Minibinder designs against diphthine--ammonia ligase

The target is an archaeal diphthine--ammonia ligase.

Target sequence: MAGLKDATKITKLRLGVLFSGGKDSTFATYIATVFGWDVACLITLKSENPESFMFHTPNIDLTSYQAEAMGLPLLVEKTSGKKEDELGDLFLALQKAKEQYNINGIIVGALASDYQHERVNRVCEELQLKTFAPLWHKDQAMLLKEMIDLGMEISISSVAADGLGEKWLGRKLDSAAYNELMQLHYRIGLHPAGEGGEYESLVLYCPFLFKKRLDIQKAEKIMENQYVGTYLIQKVALDAV

Starting binder sequence: SEERKKWIEEEMKKQLKIYRRIFPKLIELYLDDDDDDDFGEYAKEFLKNPEEAEKKFKERLKEYLEN

The two are predicted to dock like this:
């Protein structure tokens, strides 16, 4: 009779991170480290198409600085950014990560929809990779508050919503910024954690995860209109914590 | 150096306070979900002895801060 394994015989988790450089994948990784699980690598899909369905991030090239700050290996794979290609590109990237880093699971941050979560889950299932998605179906405003209270240093890297003008680009998400996002939520329905696509983020530091801090030394605010814009980061240094 | 050691001690206290606040919430948000959880078995084994889990967190945090 196969009984339940005791604690000393549970297969040890060895996790790769589907890493965007934003707050959600970073916080999911932090939670895994709090549980004492091994994080072996970061995996970044870089889209050549700015209209990518799943993988558009304006400052995706900065994930190499974040990987160095964490002291973790980074696997970067290119994707065409077309919807029909992205699942295959994800499969190839995760397969390479499994082979190269001997992972048995994937950490995933928040994705835009249940449909996208199901697609990631299906790829992981096919590759026999467990999926850790602790932010899925949770209260996103509460999670954002926890990220801030934890001491994560989060910069807004793009905006695309009424009420989020140029001044928000490059702004750090502190308690004051959180309160302003909550006021916009109450007044006009903005999703405070950006889960509706209202903004994207870049993590500059996370306690217990980053060994160094990203210091943005040069950046440009590029606005398409009053409420749509990008914080284009041009120069970054890594500072001792 | 004494400055580094003092900083490490202060950061340990800060992060332990955060850990103690977050840990019950992680149980509530993640481990009480009715959905089968790929990681529930792993997390439950770590959480069966909260004092041991906290001790291991302190050890990992100290090692992390000293590197």
């Amino acid at each position: 009779m196969a009984g339940l394994k005791d604690a000393t015989k549970i297969t040890k988790l060895r996790l790769g991170v589907l890493f965007s450089g934003g707050k959600d994948s970073t916080f999911a990784t932090y939670i895994a480290t709090v549980f004492g699980w091994d994080v072996a690598c970061l995996i970044t899909l870089k889209s050549e198409n700015p209209e990518s369905f799943m993988f558009h991030t304006p400052n995706i090239d900065l994930t190499s600085y974040q990987a160095e700050a964490m002291g973790l290996p980074l696997l970067v794979e290119k994707t065409s950014g077309k919807k029909e290609d992205e699942l295959g590109d994800l499969f190839l990237a995760l397969q390479k990560a499994k082979e190269q880093y001997n992972i048995n699971g994937i950490i995933v941050g928040a994705l835009a929809s249940d449909y996208q979560h199901e697609r990631v889950n299906r790829v992981c299932e096919e590759l026999q990779l467990k999926t850790f998605a602790p932010l899925w179906h949770k209260d996103q405003a509460m999670l954002l508050k926890e990220m801030i209270d934890l001491g994560m240093e989060i910069s807004i890297s793009s905006v695309a919503a009424d009420g989020l003008g140029e001044k928000w680009l490059g702004r750090k998400l502190d308690s004051a910024a959180y309160n302003e996002l909550m006021q916009l939520h109450y007044r006009i329905g903005l999703h405070p954690a950006g889960e509706g696509g209202e903004y994207e983020s870049l993590v500059l530091y996370c306690p217990f995860l980053f060994k160094k801090r990203l210091d943005i030394q040069k950046a440009e605010k590029i606005m398409e209109n009053q409420y749509v814009g990008t914080y284009l980061i041009q120069k970054v240094a890594l500072d001792a914590v | 150096s004494e400055e580094r050691k003092k900083w490490i001690e202060e950061e340990m206290k800060k992060q332990l306070k955060i850990y103690r606040r977050i840990f019950p919430k992680l149980i509530e948000l993640y481990l009480d979900d009715d959905d089968d959880d790929d990681f529930g078995e792993y997390a439950k084994e770590f959480l069966k002895n909260p004092e041991e889990a906290e001790k291991k967190f302190k050890e990992r945090l100290k090692e992390y801060l000293e590197n």

Nothing here is measured in a lab; every structure and outcome comes from computational prediction.

1. The starting binder is the first reference. Q15I replaces a helix 1 glutamine that grazes target Tyr30, Leu150 and Pro207. With this swap, predicted affinity falls. The binder shifts and isoleucine only brushes target Phe208, so the added hydrophobicity seems to find nowhere to pack.

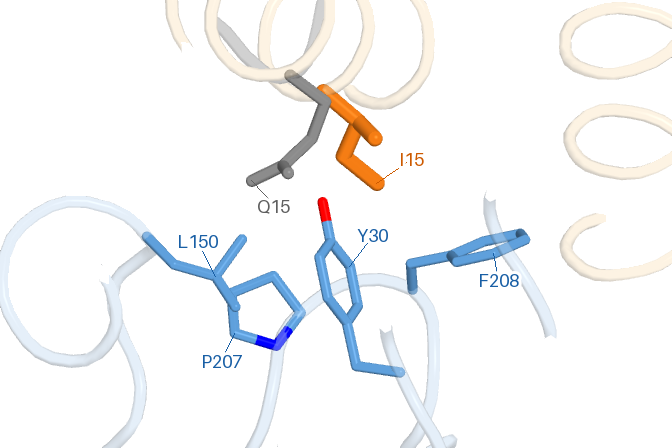
Q15I near target Tyr30, Leu150, Pro207 and Phe208, with the old side chain gray, the new orange and the target blue. Dashes in these pictures mark polar contacts in a single prediction; only those that persist from model to model count as bonds in the text.

2. R21Y+Y42F replaces helix 1's Arg21, salt-bridged to target Glu146, and helix 2's Tyr42, which lies against target Ile10, Thr11, Leu13, Trp37 and Lys130. This candidate is predicted to perform worse than the reference. Tyr21 meets target Asp149 without a complementary charge, and Phe42 touches just target Phe35 and Trp37. Either change could be responsible.

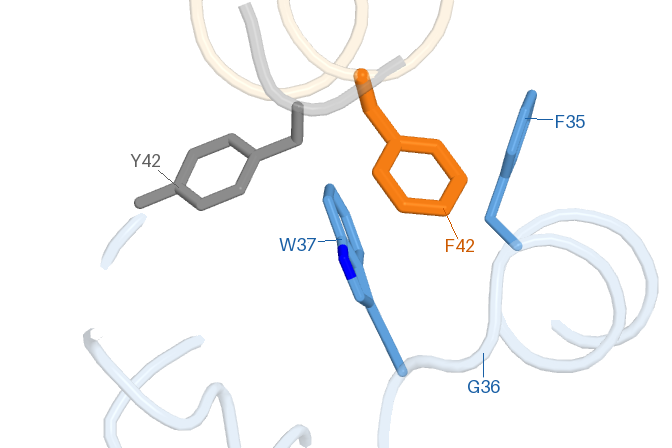
Y42F by target Phe35, Gly36 and Trp37, with the old binder overlaid on the new pose.

3. I22Q makes a polar residue of a helix 1 isoleucine that skims target Glu146. Against the reference, modelled binding is about equivalent. Gln22 hydrogen-bonds to target Tyr30 and Glu146, perhaps only repaying the cost of shedding its water. The swap is not kept.

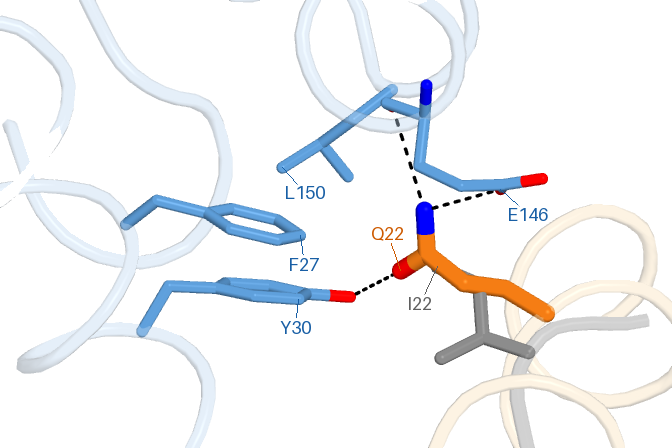
I22Q among target Phe27, Tyr30, Glu146 and Leu150.

4. Y30P+L61K changes binder Tyr30 in helix 1, resting on target Phe132, and Leu61 in helix 3, resting on target Phe208. Severe impairment is predicted. The model cannot place this binder reliably, so its contacts are unknown. Proline may disrupt the helix, and lysine may suit the aromatic surface poorly.

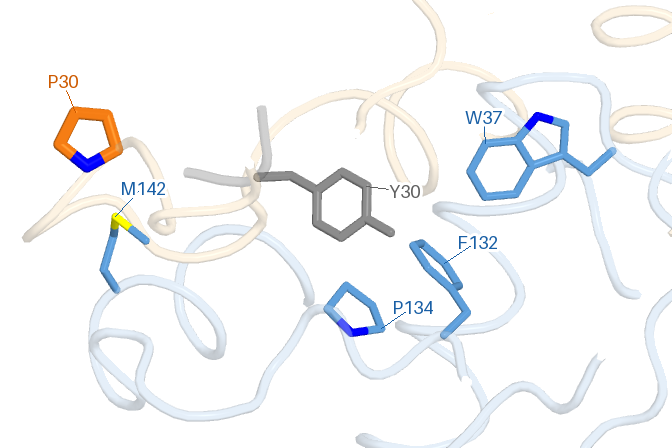
Y30P overlaid on the earlier pose, near target Trp37, Phe132, Pro134 and Met142.

5. F39V+Y64V shrinks two aromatics. Phe39 in helix 2 contacts target Leu13, Trp37, Lys130, Thr131 and Phe132; Tyr64 in helix 3 packs and hydrogen-bonds along target residues 208–211. With both valines in, computed affinity drops. Val39 retains only target Trp37 and Phe132, and Val64 only Phe208, suggesting that valine lacks the reach for one or both sites.

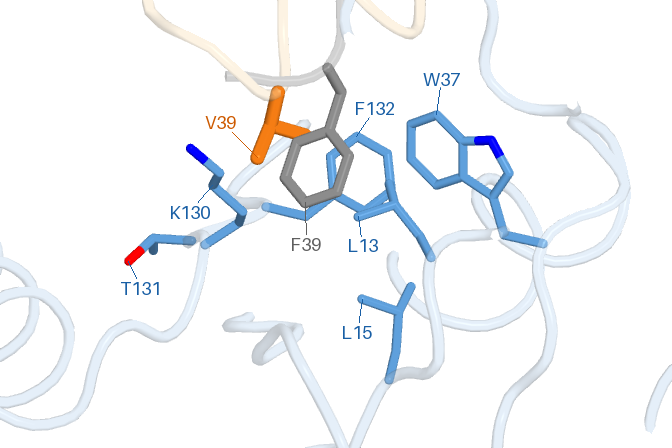
F39V beside target Leu13, Leu15, Trp37, Lys130, Thr131 and Phe132.

6. R60T+Y64M alters helix 3, where Arg60 touches target Gly36 and Tyr64 hydrogen-bonds to the backbone of target Leu209, Phe210 and Lys211. This form is predicted to fare far worse than the reference. The pose moves, and both new residues touch target Phe208, with Met64 also reaching Lys211. The missing backbone bonds may contribute, though neither swap is tested alone.

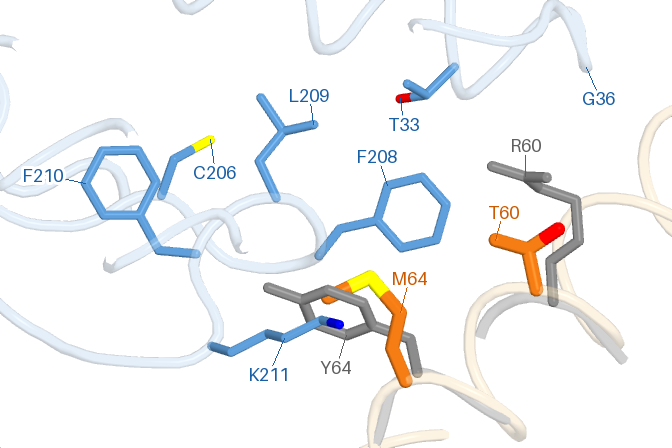
R60T+Y64M with target Thr33, Gly36, Cys206 and residues 208–211.

7. L29W+L61V enlarges helix 1's Leu29, which lies on target Lys138 and Met142, and shortens Leu61, which lies on target Phe208. Relative to the reference, predicted binding is weaker. Trp29 contacts target Lys138 and Leu143, while Val61 still reaches Phe208. These similar contacts leave the decline unexplained.

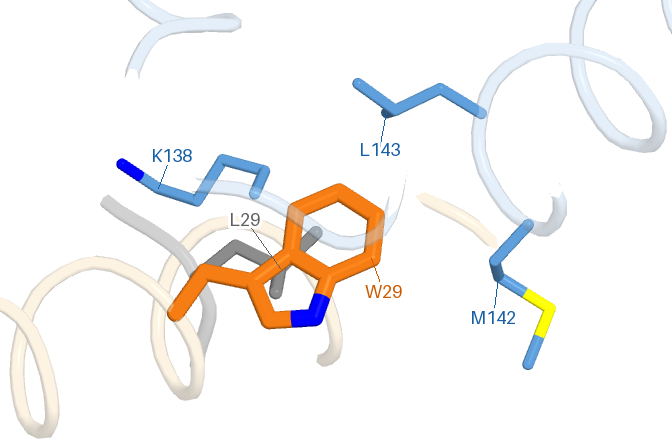
L29W next to target Lys138, Met142 and Leu143.

8. Y42F, now alone, removes the hydroxyl from the tyrosine spanning target Ile10, Thr11, Leu13, Trp37 and Lys130. The computed result is impaired binding. Phe42 keeps only target Ile10 and Trp37, so the hydroxyl probably helps seat the ring. This swap could account for the decline in candidate 2.

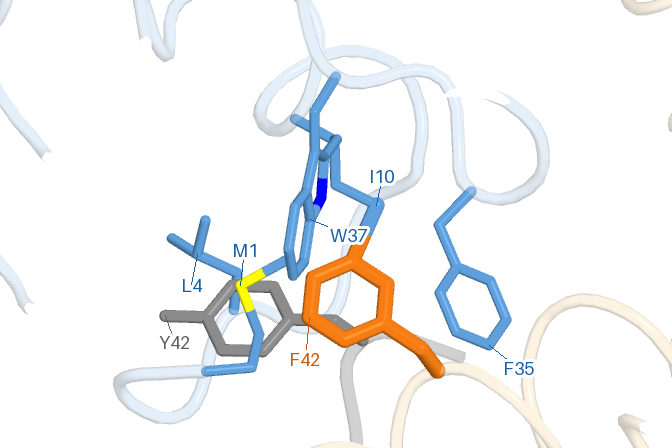
Y42F near target Met1, Leu4, Ile10, Phe35 and Trp37, with the old binder overlaid on the new pose.

9. Y42I puts a branched aliphatic side chain into the same site beside target Trp37. Modelled affinity goes down. Ile42 touches only target Phe35 and Trp37. Like phenylalanine, it has no polar tip, which suggests that hydrophobicity alone is insufficient here.

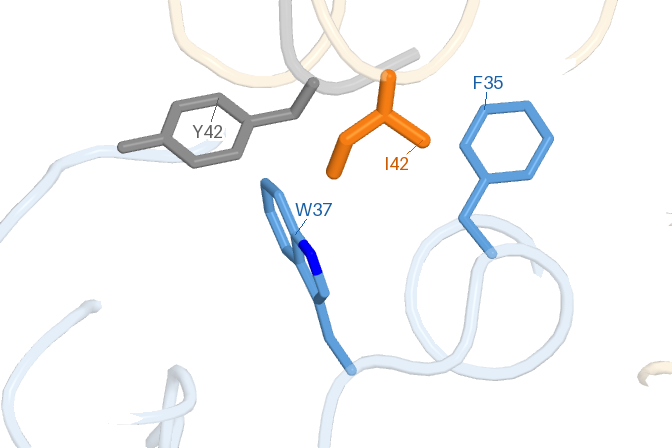
Y42I beside target Phe35 and Trp37.

10. L29D+E45D replaces Leu29, against target Lys138 and Met142, and helix 2's Glu45, against target Ile10. The pair is predicted to outperform the reference and becomes the new one. Asp29 stays by target Lys138, while Asp45 has no lasting contact. Binder Arg21 gains a salt bridge to target Asp149, and binder Gln15 a hydrogen bond to the target's Leu150 backbone. Charge pairing at Lys138 is a plausible cause, but the swaps are not separated.

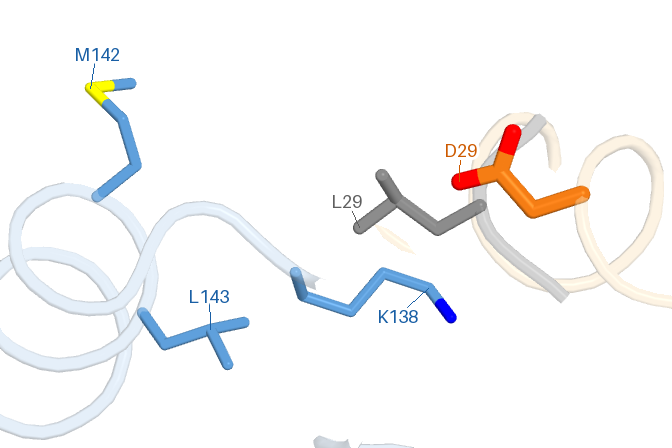
L29D next to target Lys138, Met142 and Leu143.

11. Y19I+D29V changes helix 1's Tyr19, which covers target Val34, and Asp29, beside target Lys138. Compared with the reference, expected binding is much weaker. Ile19 contacts target Tyr30 and Val34, Val29 hardly reaches Lys138, and binder Phe23 loses target Ile31. Losing the acid, the ring or both may unsettle the helix's fit.

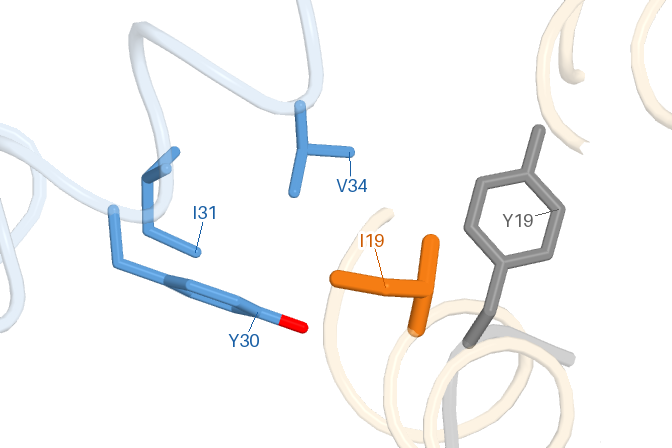
Y19I near target Tyr30, Ile31 and Val34.

12. F39W+R60V enlarges Phe39, nestled among target Leu13, Leu15, Trp37 and residues 130–132, and replaces Arg60, which now hydrogen-bonds to the target's Val34 backbone and touches Gly36 and Phe208. A large loss of binding is predicted. Trp39 keeps most contacts and adds a hydrogen bond to the target's Thr131 backbone, whereas Val60 merely skims target Thr33 and Gly36. The lost arginine is a likely cause, though crowding by tryptophan remains possible.

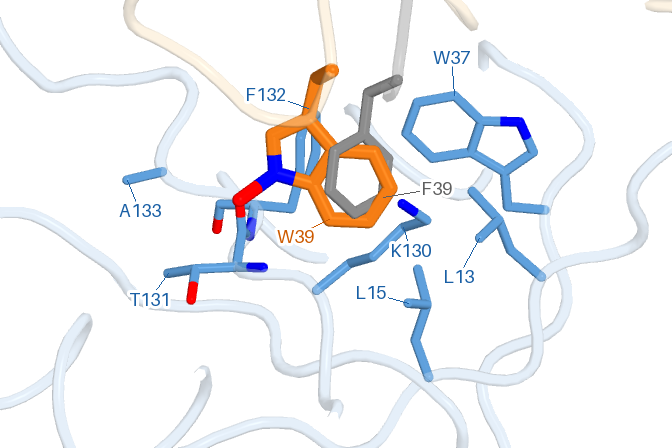
F39W among target Leu13, Leu15, Trp37 and residues 130–133.

13. I18V trims one carbon from a helix 1 residue lying on target Leu150. With valine in place, predicted affinity rises, and this candidate becomes the reference. Val18 touches both target Asp149 and Leu150, so the smaller side chain may let the helices sit more snugly together.

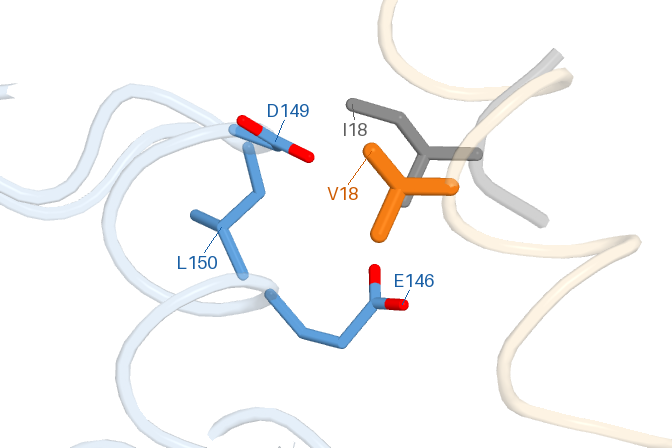
I18V by target Glu146, Asp149 and Leu150.

14. R4M+Y19M replaces Arg4, which grazes target Val241 from early in helix 1, and Tyr19, over target Val34. In the model, this form does far worse than the reference. The pose shifts, Met4 makes no stable contact, and Met19 scarcely meets Val34. Together with candidate 11, this hints that the tyrosine ring matters, although both carry a second swap.

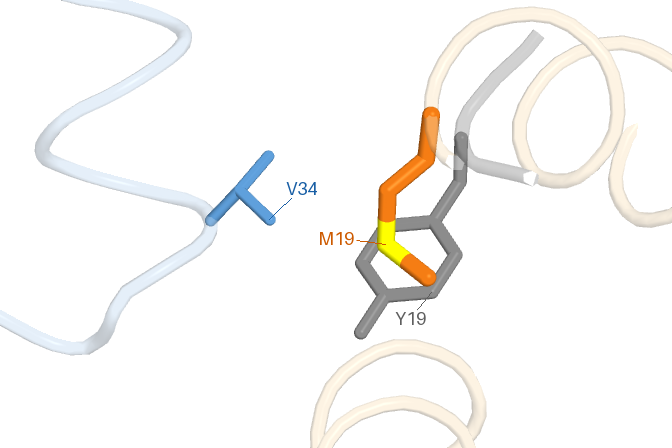
Y19M beside target Val34.

15. K25M+P50T changes Lys25 in helix 1 and Pro50 in helix 3, neither in steady contact with the target in the reference. Against that design, predicted binding is stronger, and both swaps are kept. Met25 leans on target Lys138, while Thr50 has no steady target contact. Replacing a positive charge near that lysine with a nonpolar chain may help, but an indirect effect of Thr50 cannot be excluded.

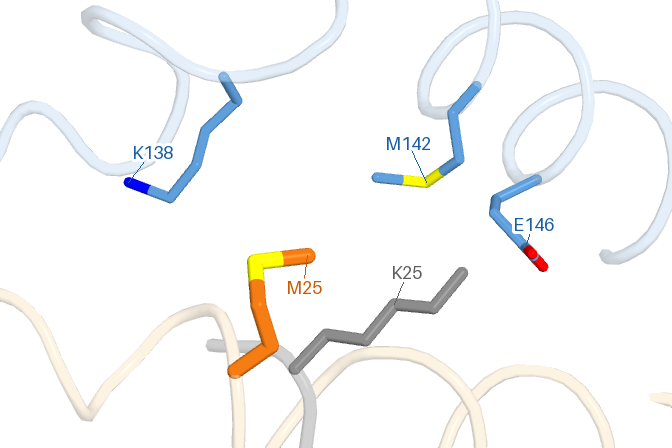
K25M near target Lys138, Met142 and Glu146.

The best design is candidate 15, which carries I18V+K25M+L29D+E45D+P50T. It has a confidently modelled interface and is predicted to bind far better than the start.

Final binder sequence: SEERKKWIEEEMKKQLKVYRRIFPMLIEDYLDDDDDDDFGEYAKDFLKNTEEAEKKFKERLKEYLEN

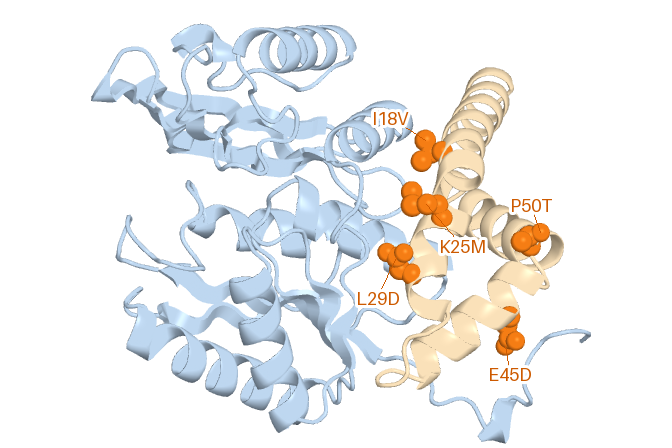
The final complex, with the target pale blue, the binder pale orange and side chains that differ from the start as orange spheres.

The predictions favor aromatic packing flanked by matched charges. Binder Phe39 fills the patch around target Leu13, Trp37 and Phe132, with binder Tyr30 alongside. Binder Tyr19 and Phe23 cover target Val34. Position 42 prefers tyrosine, which in the final model hydrogen-bonds to the target's Phe35 backbone. On helix 3, Phe57, Arg60, Leu61 and Tyr64 gather around target Phe208, with the arginine and tyrosine also bonding to target backbone.

Along helix 1, the predictions favor a small hydrophobe at 18 against target Leu150, arginine at 21 for target Glu146 and Asp149, and methionine at 25 with aspartate at 29 for target Lys138. They disfavor isoleucine at 15 and nonpolar replacements at 42. More tentatively, since the evidence comes from paired swaps, they argue against proline at 30, resizing Phe39, losing the rings at 19 and 64, and replacing Arg60 or Leu61.